# Fitting a minibinder to cytidine deaminase

How can one protein surface complement exposed aromatic rings, charges of both signs and backbone groups that need hydrogen-bond partners? This site on bacterial cytidine deaminase presents them all, spread over loops and helices, and a 94-residue minibinder meets them mainly with its strands. All structures and binding effects described here are computed predictions, not measurements.

Target sequence: MIVPVDSLPPEHRELIQRALGVRAHAYAPYSNFWVGAALRTESGAIYTGSNVENASYGLSICAEVASLTAASSAGDRKVRAIAIVGGPKDAEGPLITPCGRCRQFISEFAQADGHDVLVLLADTAGRSASQHSISELLPGAFQLLGK

Starting binder: VKIYNAPEENKIIVENLEELLEKKGLKVLEASYQLRKKPDGTTSHAVDFFTKNGWIEFILKLDKDGNLLEVEIYANLKGKKLEPFDFSHIKFIR

The two are predicted to dock like this:
């Protein structure tokens, strides 16, 4: 369900704004599709990332993974929410969903922590958003601790 | 199937790859598409498919005339063993 960003709790609005801000730093010369991500951990800290494209497509780093690696490098891996905003550099874009590799990376942190992750998708105008969970986005994900 | 971020002229790529997956017994629930262009006129077409078994991503590199140069495949599909894909008879441009 798509809702106005202004109707969201302040902490979700803040996360979306951080994702919007870091999106400006994307390195996307091949797609011109700029993505920013911001996650909040149980500690309350926020980590951000933007996509980094590679001429060899499979080596590209998505914004979500960049934010996850920043959090992990800080030793702060209990991810609670991640906001994602993406679209063309020079035009407004609608809500986007993470790719399969990015969903898998988010799911890895959720499973290791035993806690689902809220996924906030917002448009590039920062006006509309939808709320999901990673378990909803990737229900068949591999589990490290389960059978 | 719901296809995210595909211009009309590129939907044939998604549709043809979806057909390959369906012939292997995978029902596609969602797809997303991303185009990359290089200065030499080559393009990369990334298509993610989501199924009840998990996900699979195809990255197709085409020359300026639409000929397939290479394919990368990334996947995590629980409970599925797939034979190699045959792309030789598939049209990726209209």

Mutations always refer to the binder. Each mutant is built on, and compared with, the template, meaning the best design so far.

## Around target Tyr57 and Arg101

Binder Ser44 grazes target Tyr57, Tyr74 lies against target Gly58 and Arg101, and Lys91 has no stable contact. After S44T+Y74E+K91P, is the binder predicted to attach better?

Yes, and this mutant becomes the template. Thr44 packs against target Tyr57, which also gains a hydrogen bond from binder Glu57. Glu74 stays against target Arg101, while Pro91 makes no lasting contact. An added methyl beside the ring and an acid beside the arginine may both help.

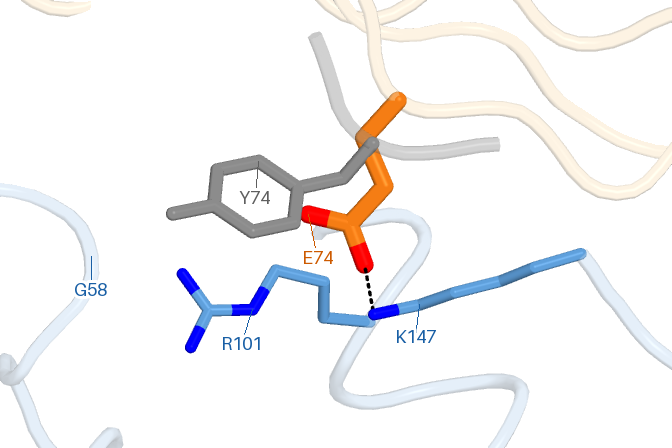
Y74E beside target Gly58, Arg101 and Lys147, with the old side chain gray, the new one orange and the target blue. Each close-up shows one of several predicted models, with close polar atoms joined by dashes; only those that persist from model to model count as bonds in the text.

Binder Arg36, on the first strand, nestles among target Tyr30, Ser31, Glu53 and Tyr57, forming a salt bridge to Glu53 and a hydrogen bond to Ser60. Binder Phe50 covers target Cys99, Gly100 and Arg103, Gly54 brushes target Leu138, and Glu57 bonds to target Tyr57. Is predicted binding worse or better with R36K+F50Y+G54A+E57Q?

Far worse. No reliable pose emerges, so contacts cannot explain the loss.

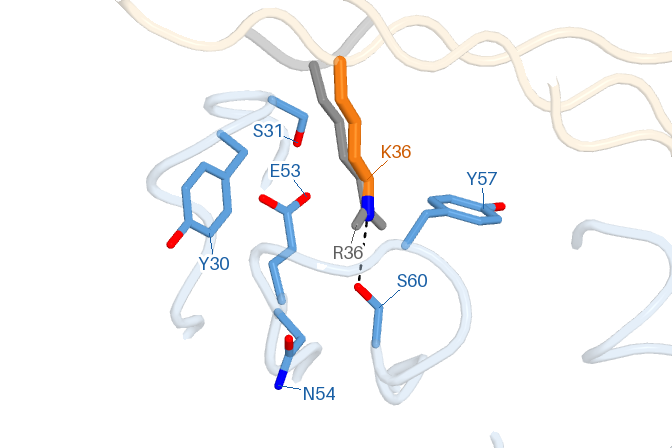
R36K among target Tyr30, Ser31, Glu53, Tyr57 and Ser60.

Binder Trp55, on the third strand, spans target Gly100, Arg101 and Leu138 and hydrogen-bonds to Gln104. Could R36K+W55H, which also changes the arginine facing target Glu53, cost some grip?

Yes, the predicted grip loosens greatly, and the binder has no dependable placement. Both replacements offer less flat surface, which may matter.

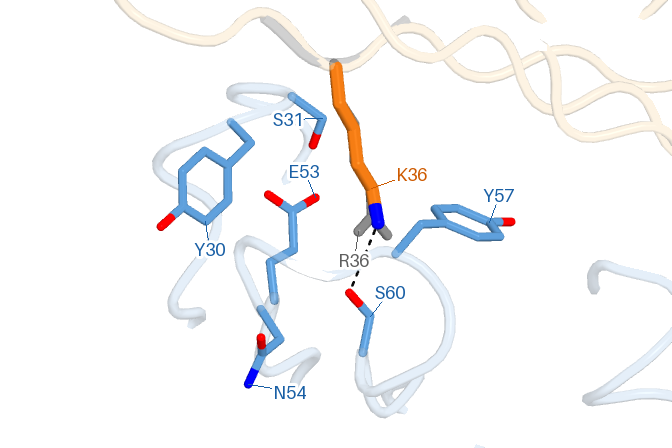
R36K beside target Tyr30, Glu53, Asn54 and Ser60.

Binder Thr44 rests on target Tyr57, and Glu74 on target Arg101. Does T44S+E74Y give better predicted affinity than the template has?

No, poorer. Tyr74 still meets the arginine, but Ser44 only skims target Tyr57, and binder Glu57 loses its hold on that ring. Because binder Pro91 remains, this reversal supports Thr44 and Glu74 as a pair, without separating them.

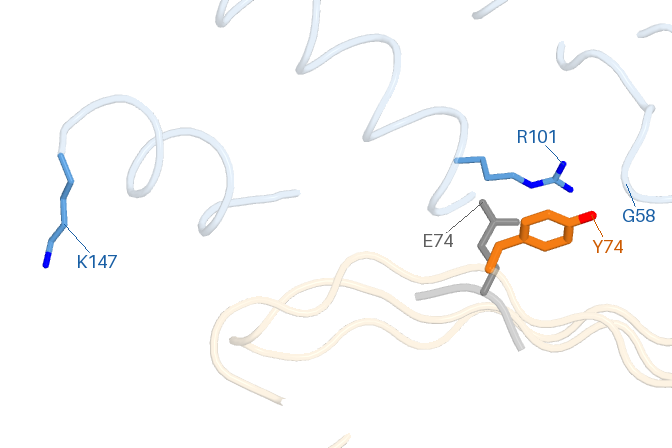
E74Y near target Gly58, Arg101 and Lys147.

Binder Tyr4 touches target Thr97, while Glu30 hydrogen-bonds to that threonine and pairs with target Arg103. Binder Glu74 meets target Arg101, and Ala75 has no steady partner. Is the binder expected to bind better with Y4E+E30D+E74Q+A75K?

No, worse. Asp30 keeps the salt bridge and Gln74 hydrogen-bonds to target Arg101, but Glu4 and Lys75 make no stable contact. Both links to target Thr97 disappear, perhaps because the ring is gone and aspartate is too short to serve both partners.

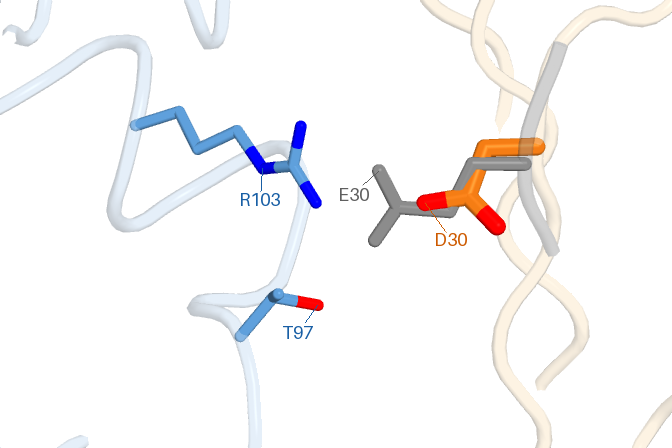
E30D beside target Thr97 and Arg103.

## The target's Tyr30 loop and Arg103 helix

Binder Leu35 grazes target Tyr30 and Ser31, next to Arg36 in its pocket. Binder Trp55 covers the helix at target Gly100, and Glu57 holds target Tyr57. After L35Q+R36T+W55L+E57V, does the modelled binder attach better?

No, much less well, and no pose can be trusted. Shrinking several interface side chains at once plausibly removes too much packing and hydrogen bonding.

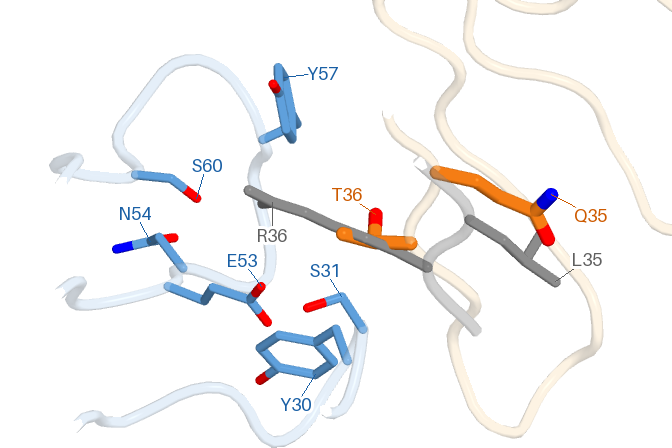
R36T+L35Q near target Tyr30, Ser31, Glu53 and Tyr57.

Binder Lys38 lies against target Tyr30 and Ala55, Ala46 against target Tyr57, and Phe50 across target Cys99, Gly100 and Arg103. Binder Ala75 lacks a regular partner. Is predicted binding worse or better with K38Y+A46G+F50I+A75K?

Better, and all four mutations enter the template. Tyr38 packs against target Tyr30, Gly46 scarcely reaches target Tyr57, Ile50 keeps only target Arg103, and Lys75 stays free. Binder Asn76 now meets target Phe142, although it and Trp55 lose hydrogen bonds to target Gln104. Ring-to-ring packing may help, or a slimmer second strand may let the sheet settle more comfortably.

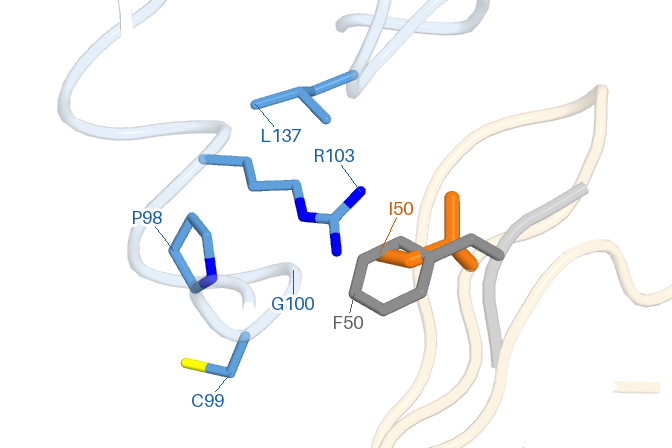
F50I beside target Cys99, Gly100 and Arg103.

Binder Leu29 brushes target Pro139, and Ile50 leans on target Arg103. Could L29G+I50T cost the binder some grip?

Yes, the computed grip loosens. Thr50 still touches the arginine, but binder Glu30 loses target Thr97, and Glu57 stops packing against target Tyr57. Glycine may make the first strand too flexible, and threonine offers less nonpolar surface than isoleucine.

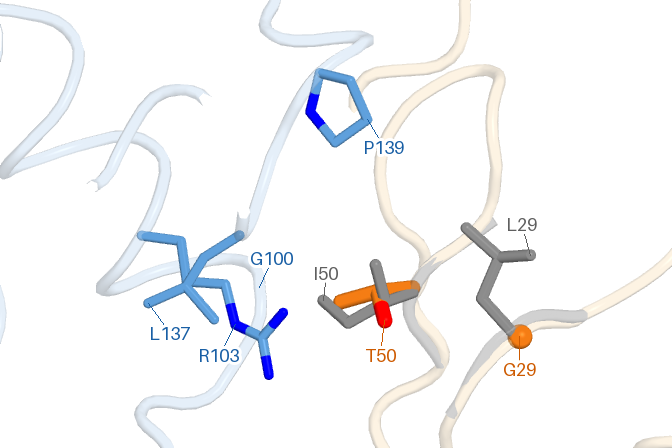
I50T+L29G near target Arg103, Leu137 and Pro139.

Binder Arg36 pairs with target Glu53, Tyr38 meets target Tyr30, and Asn76 touches target Phe142. Does R36K+Y38D+N76I improve on the template's predicted affinity?

No, it is far poorer. Lys36 keeps the pocket contacts except the salt bridge, Asp38 has no stable partner, and Ile76 touches target Gln104 and Phe142. Losing both the flat guanidinium group and the aromatic ring beside target Tyr30 is a plausible cause.

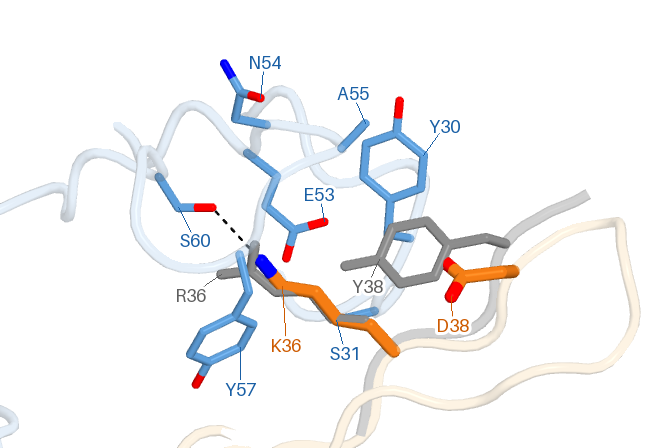
R36K+Y38D beside target Tyr30, Glu53, Ala55 and Ser60.

Binder Lys37 bonds backbone to backbone with target Tyr30, and Ile50 meets target Arg103. Binder Trp55 covers target Gly100, Arg101, Gln104 and Leu138, while Glu57 bonds to target Tyr57. Is the binder predicted to bind better with K37V+I50Y+W55T+E57M?

No, far worse. Val37 preserves the backbone bond, and Tyr50 adds a hydrogen bond to the backbone of target Pro98. However, Thr55 reaches only target Gly100, Met57 hardly meets target Tyr57, and binder Tyr4 and Glu30 release target Thr97. These losses probably outweigh the new bond.

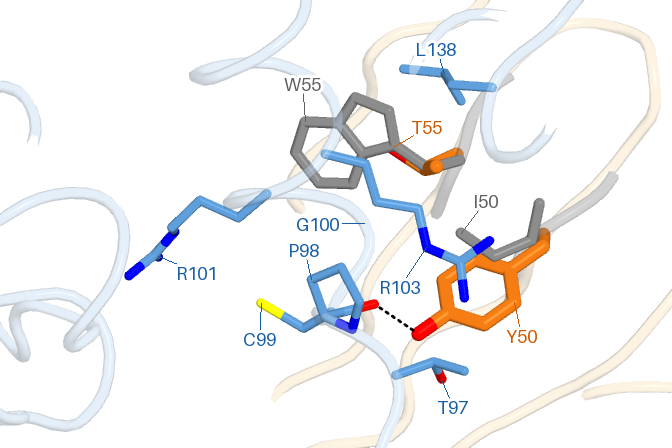
I50Y+W55T near target Pro98, Gly100, Arg103 and Leu138.

Binder Asn10, in a helix, has no steady contact. Binder Leu35 skims target Tyr30 and Ser31, Gly46 grazes target Tyr57, and Ile50 rests on target Arg103. After N10S+L35I+G46A+I50F, is attachment expected to improve?

No, the modelled binder attaches less well. Ser10 and Ile35 add no contacts, while Ala46 and Phe50 recover their original packing and binder Glu30 stops packing against target Thr97. The contacts do not readily explain this result, though it fits a preference for the smaller pair at 46 and 50.

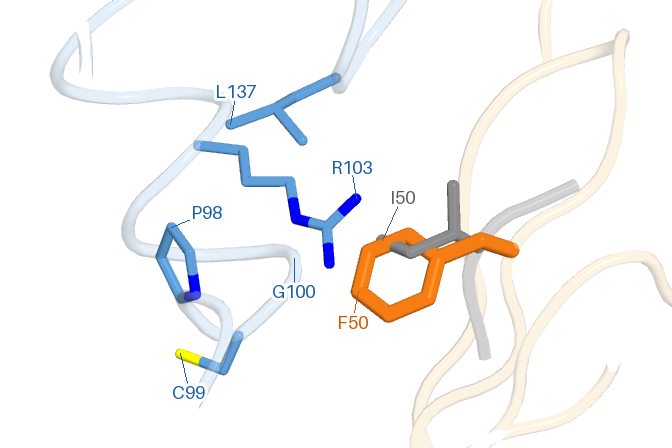
I50F beside target Cys99, Gly100 and Arg103.

## Between target Gly100 and Tyr57

Binder Asp48 touches target Cys99 and hydrogen-bonds to the backbone of Gly100. Binder Tyr38 meets target Tyr30, while Glu57 and Ile59 both contact target Tyr57. Is computed binding worse or better with Y38F+D48T+E57L+I59F?

Much worse. Both phenylalanines retain packing, and binder Trp55 gains hydrogen bonds. But Thr48 loses the bond to target Gly100, and Leu57 has no stable contact, suggesting that the two acids supply interactions these replacements cannot.

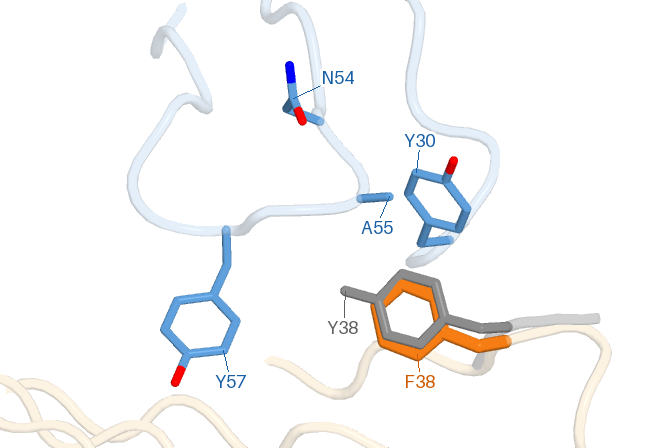
Y38F near target Tyr30, Asn54, Ala55 and Tyr57.

Binder Tyr4 rests on target Thr97, Gly46 skims target Tyr57, Gly54 brushes target Leu138 and Gly140, and Trp55 spreads over the helix at target Gly100. Could Y4L+G46V+G54Q+W55N weaken the grip?

Yes, the predicted grip loosens sharply. Val46 packs against target Tyr57, but Leu4 only grazes target Thr97 and Gln54 finds no partner. Asn55 contacts just target Gly100, bonding to its backbone. That bond probably cannot replace the broad face of an indole.

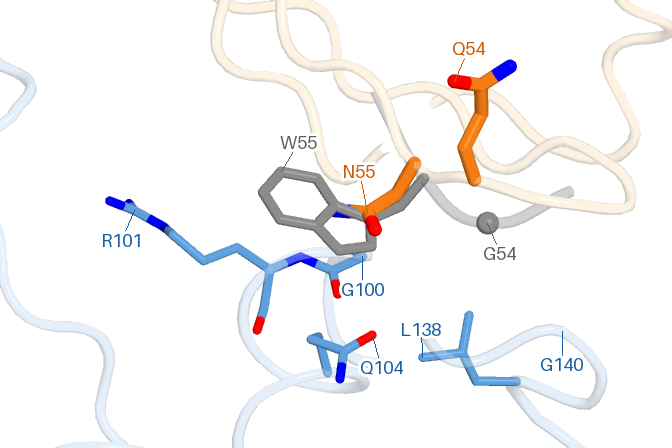
W55N+G54Q beside target Gly100, Arg101, Gln104 and Leu138.

Binder Leu35 lightly contacts target Tyr30 and Ser31, while Arg36 reaches target Glu53 and Ser60. Does L35I+R36I give better predicted affinity than the template has?

No, far poorer. Ile35 behaves much like leucine. Ile36 touches target Tyr30 and Tyr57 but misses Ser31, Glu53 and Ser60, and binder Lys37 and Tyr38 lose their hold on target Tyr30. A short, branched side chain seems unable to fill this pocket and keep the strand aligned.

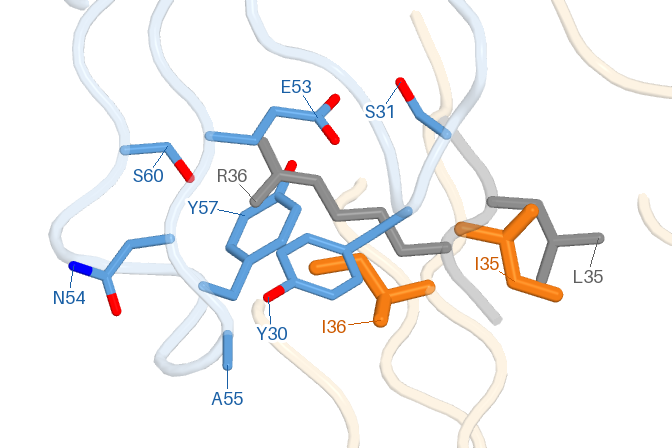
R36I+L35I among target Tyr30, Glu53, Tyr57 and Ser60.

## Target Thr97 and the Ser60 pocket

Binder Glu30 links target Thr97 and Arg103, Asp48 bonds to target Gly100, and Ile59 lies against target Tyr57. Does the modelled binder bind better with E30V+D48F+I59V?

No, far worse, and its placement is uncertain. The mutations remove polar partners for the target, and phenylalanine may crowd the start of its helix.

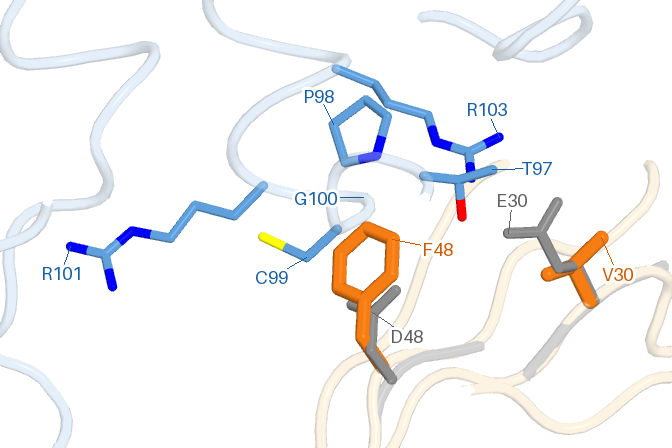
D48F+E30V, with the mutant laid onto the template's pose, near target Thr97, Cys99, Gly100 and Arg103.

Binder Glu30 pairs with target Arg103, Arg36 and Tyr38 both meet target Tyr30, and Glu57 bonds to target Tyr57. After E30Q+R36P+Y38E+E57L, is the binder predicted to attach better?

No, much less well. Gln30 bonds to target Thr97 but forms no salt bridge, Pro36 merely brushes target Tyr30, and Glu38 and Leu57 lack stable contacts. Binder Lys37 also loses its backbone bond, possibly because proline distorts the strand.

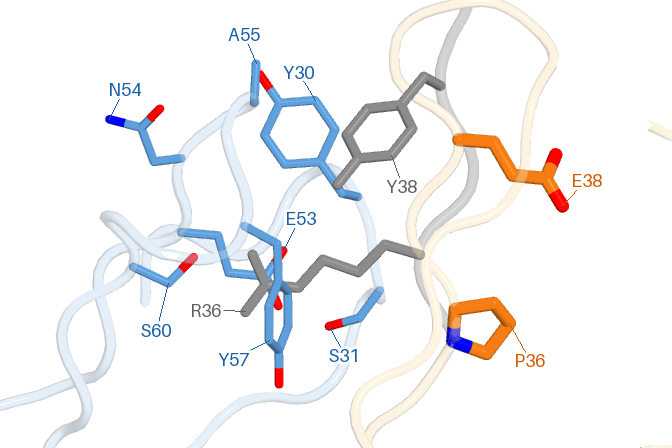
R36P+Y38E near target Tyr30, Glu53, Ala55 and Tyr57.

Binder Glu30, Arg36 and Glu74 form salt bridges with target Arg103, Glu53 and Arg101, respectively. Is predicted binding worse or better with E30L+R36S+E74P?

Far worse, with no credible pose to inspect. Lost charge pairs, an underfilled pocket and a proline in the fourth strand could each contribute.

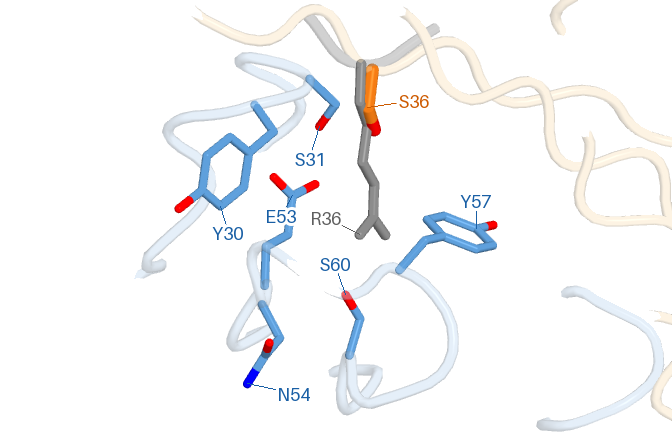
R36S among target Tyr30, Glu53, Tyr57 and Ser60.

Binder Arg36 sits among target Tyr30, Ser31, Glu53 and Tyr57 and bonds to Ser60, while binder Asn76 touches target Phe142. Could R36Y+N76M cost the binder some grip?

No, the predicted grip tightens, and both mutations are kept. Tyr36 preserves the pocket packing and the bond to target Ser60 without a salt bridge, and Met76 lies against target Phe142. Binder Gln34 gains target Phe33 and Tyr57, and Tyr38 bonds to the backbone of target Ala55. The pocket may value a long, flat, polar-tipped side chain above charge, and methionine may suit the phenyl ring. Neither mutation is tested alone.

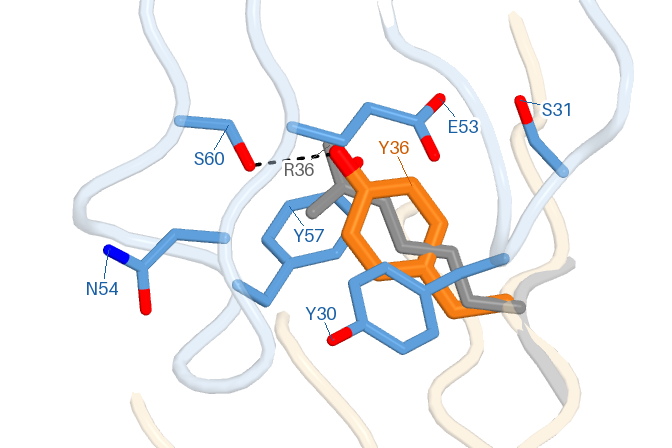
R36Y among target Tyr30, Ser31, Glu53, Tyr57 and Ser60.

## The whole interface

The R36Y+N76M mutant is the best design overall, predicted to bind far better than the start. It carries R36Y+K38Y+S44T+A46G+F50I+Y74E+A75K+N76M+K91P.

Final binder: VKIYNAPEENKIIVENLEELLEKKGLKVLEASYQLYKYPDGTTTHGVDFITKNGWIEFILKLDKDGNLLEVEIEKMLKGKKLEPFDFSHIPFIR

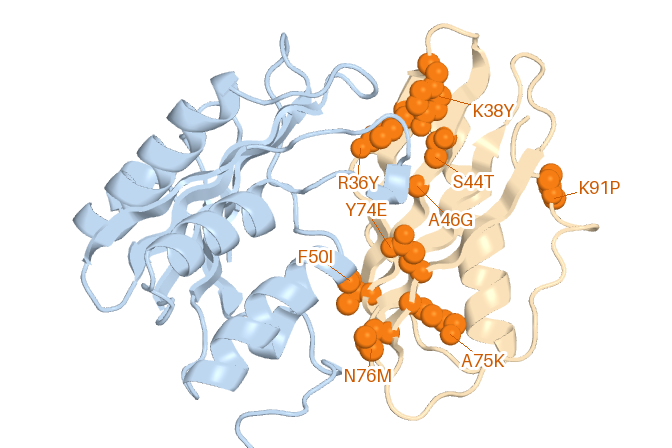
The final complex, with the target pale blue, the binder pale orange and side chains that differ from the start as orange spheres.

What does this target want? Because the mutations come in groups, individual preferences remain inferences. Around target Tyr30 and Ser60, the predictions favor a long, flat hydrogen-bonding side chain at binder position 36, either tyrosine or arginine, with an intact backbone bond at 37 and tyrosine at 38. Target Tyr57 is well served by binder Thr44, Glu57 and Ile59, with glycine at 46.

Near the target's Arg103 helix, they favor acids at binder positions 30, 48 and 74, facing target Arg103, the Gly100 backbone and Arg101. Broad Trp55, compact Ile50 and nonpolar Met76 complete this side of the binder, with Tyr4 against target Thr97.

The predictions argue against lysine, proline or short side chains at binder position 36, acids at 38, smaller replacements for Trp55, and nonpolar substitutes for the acids at 30, 48 and 57.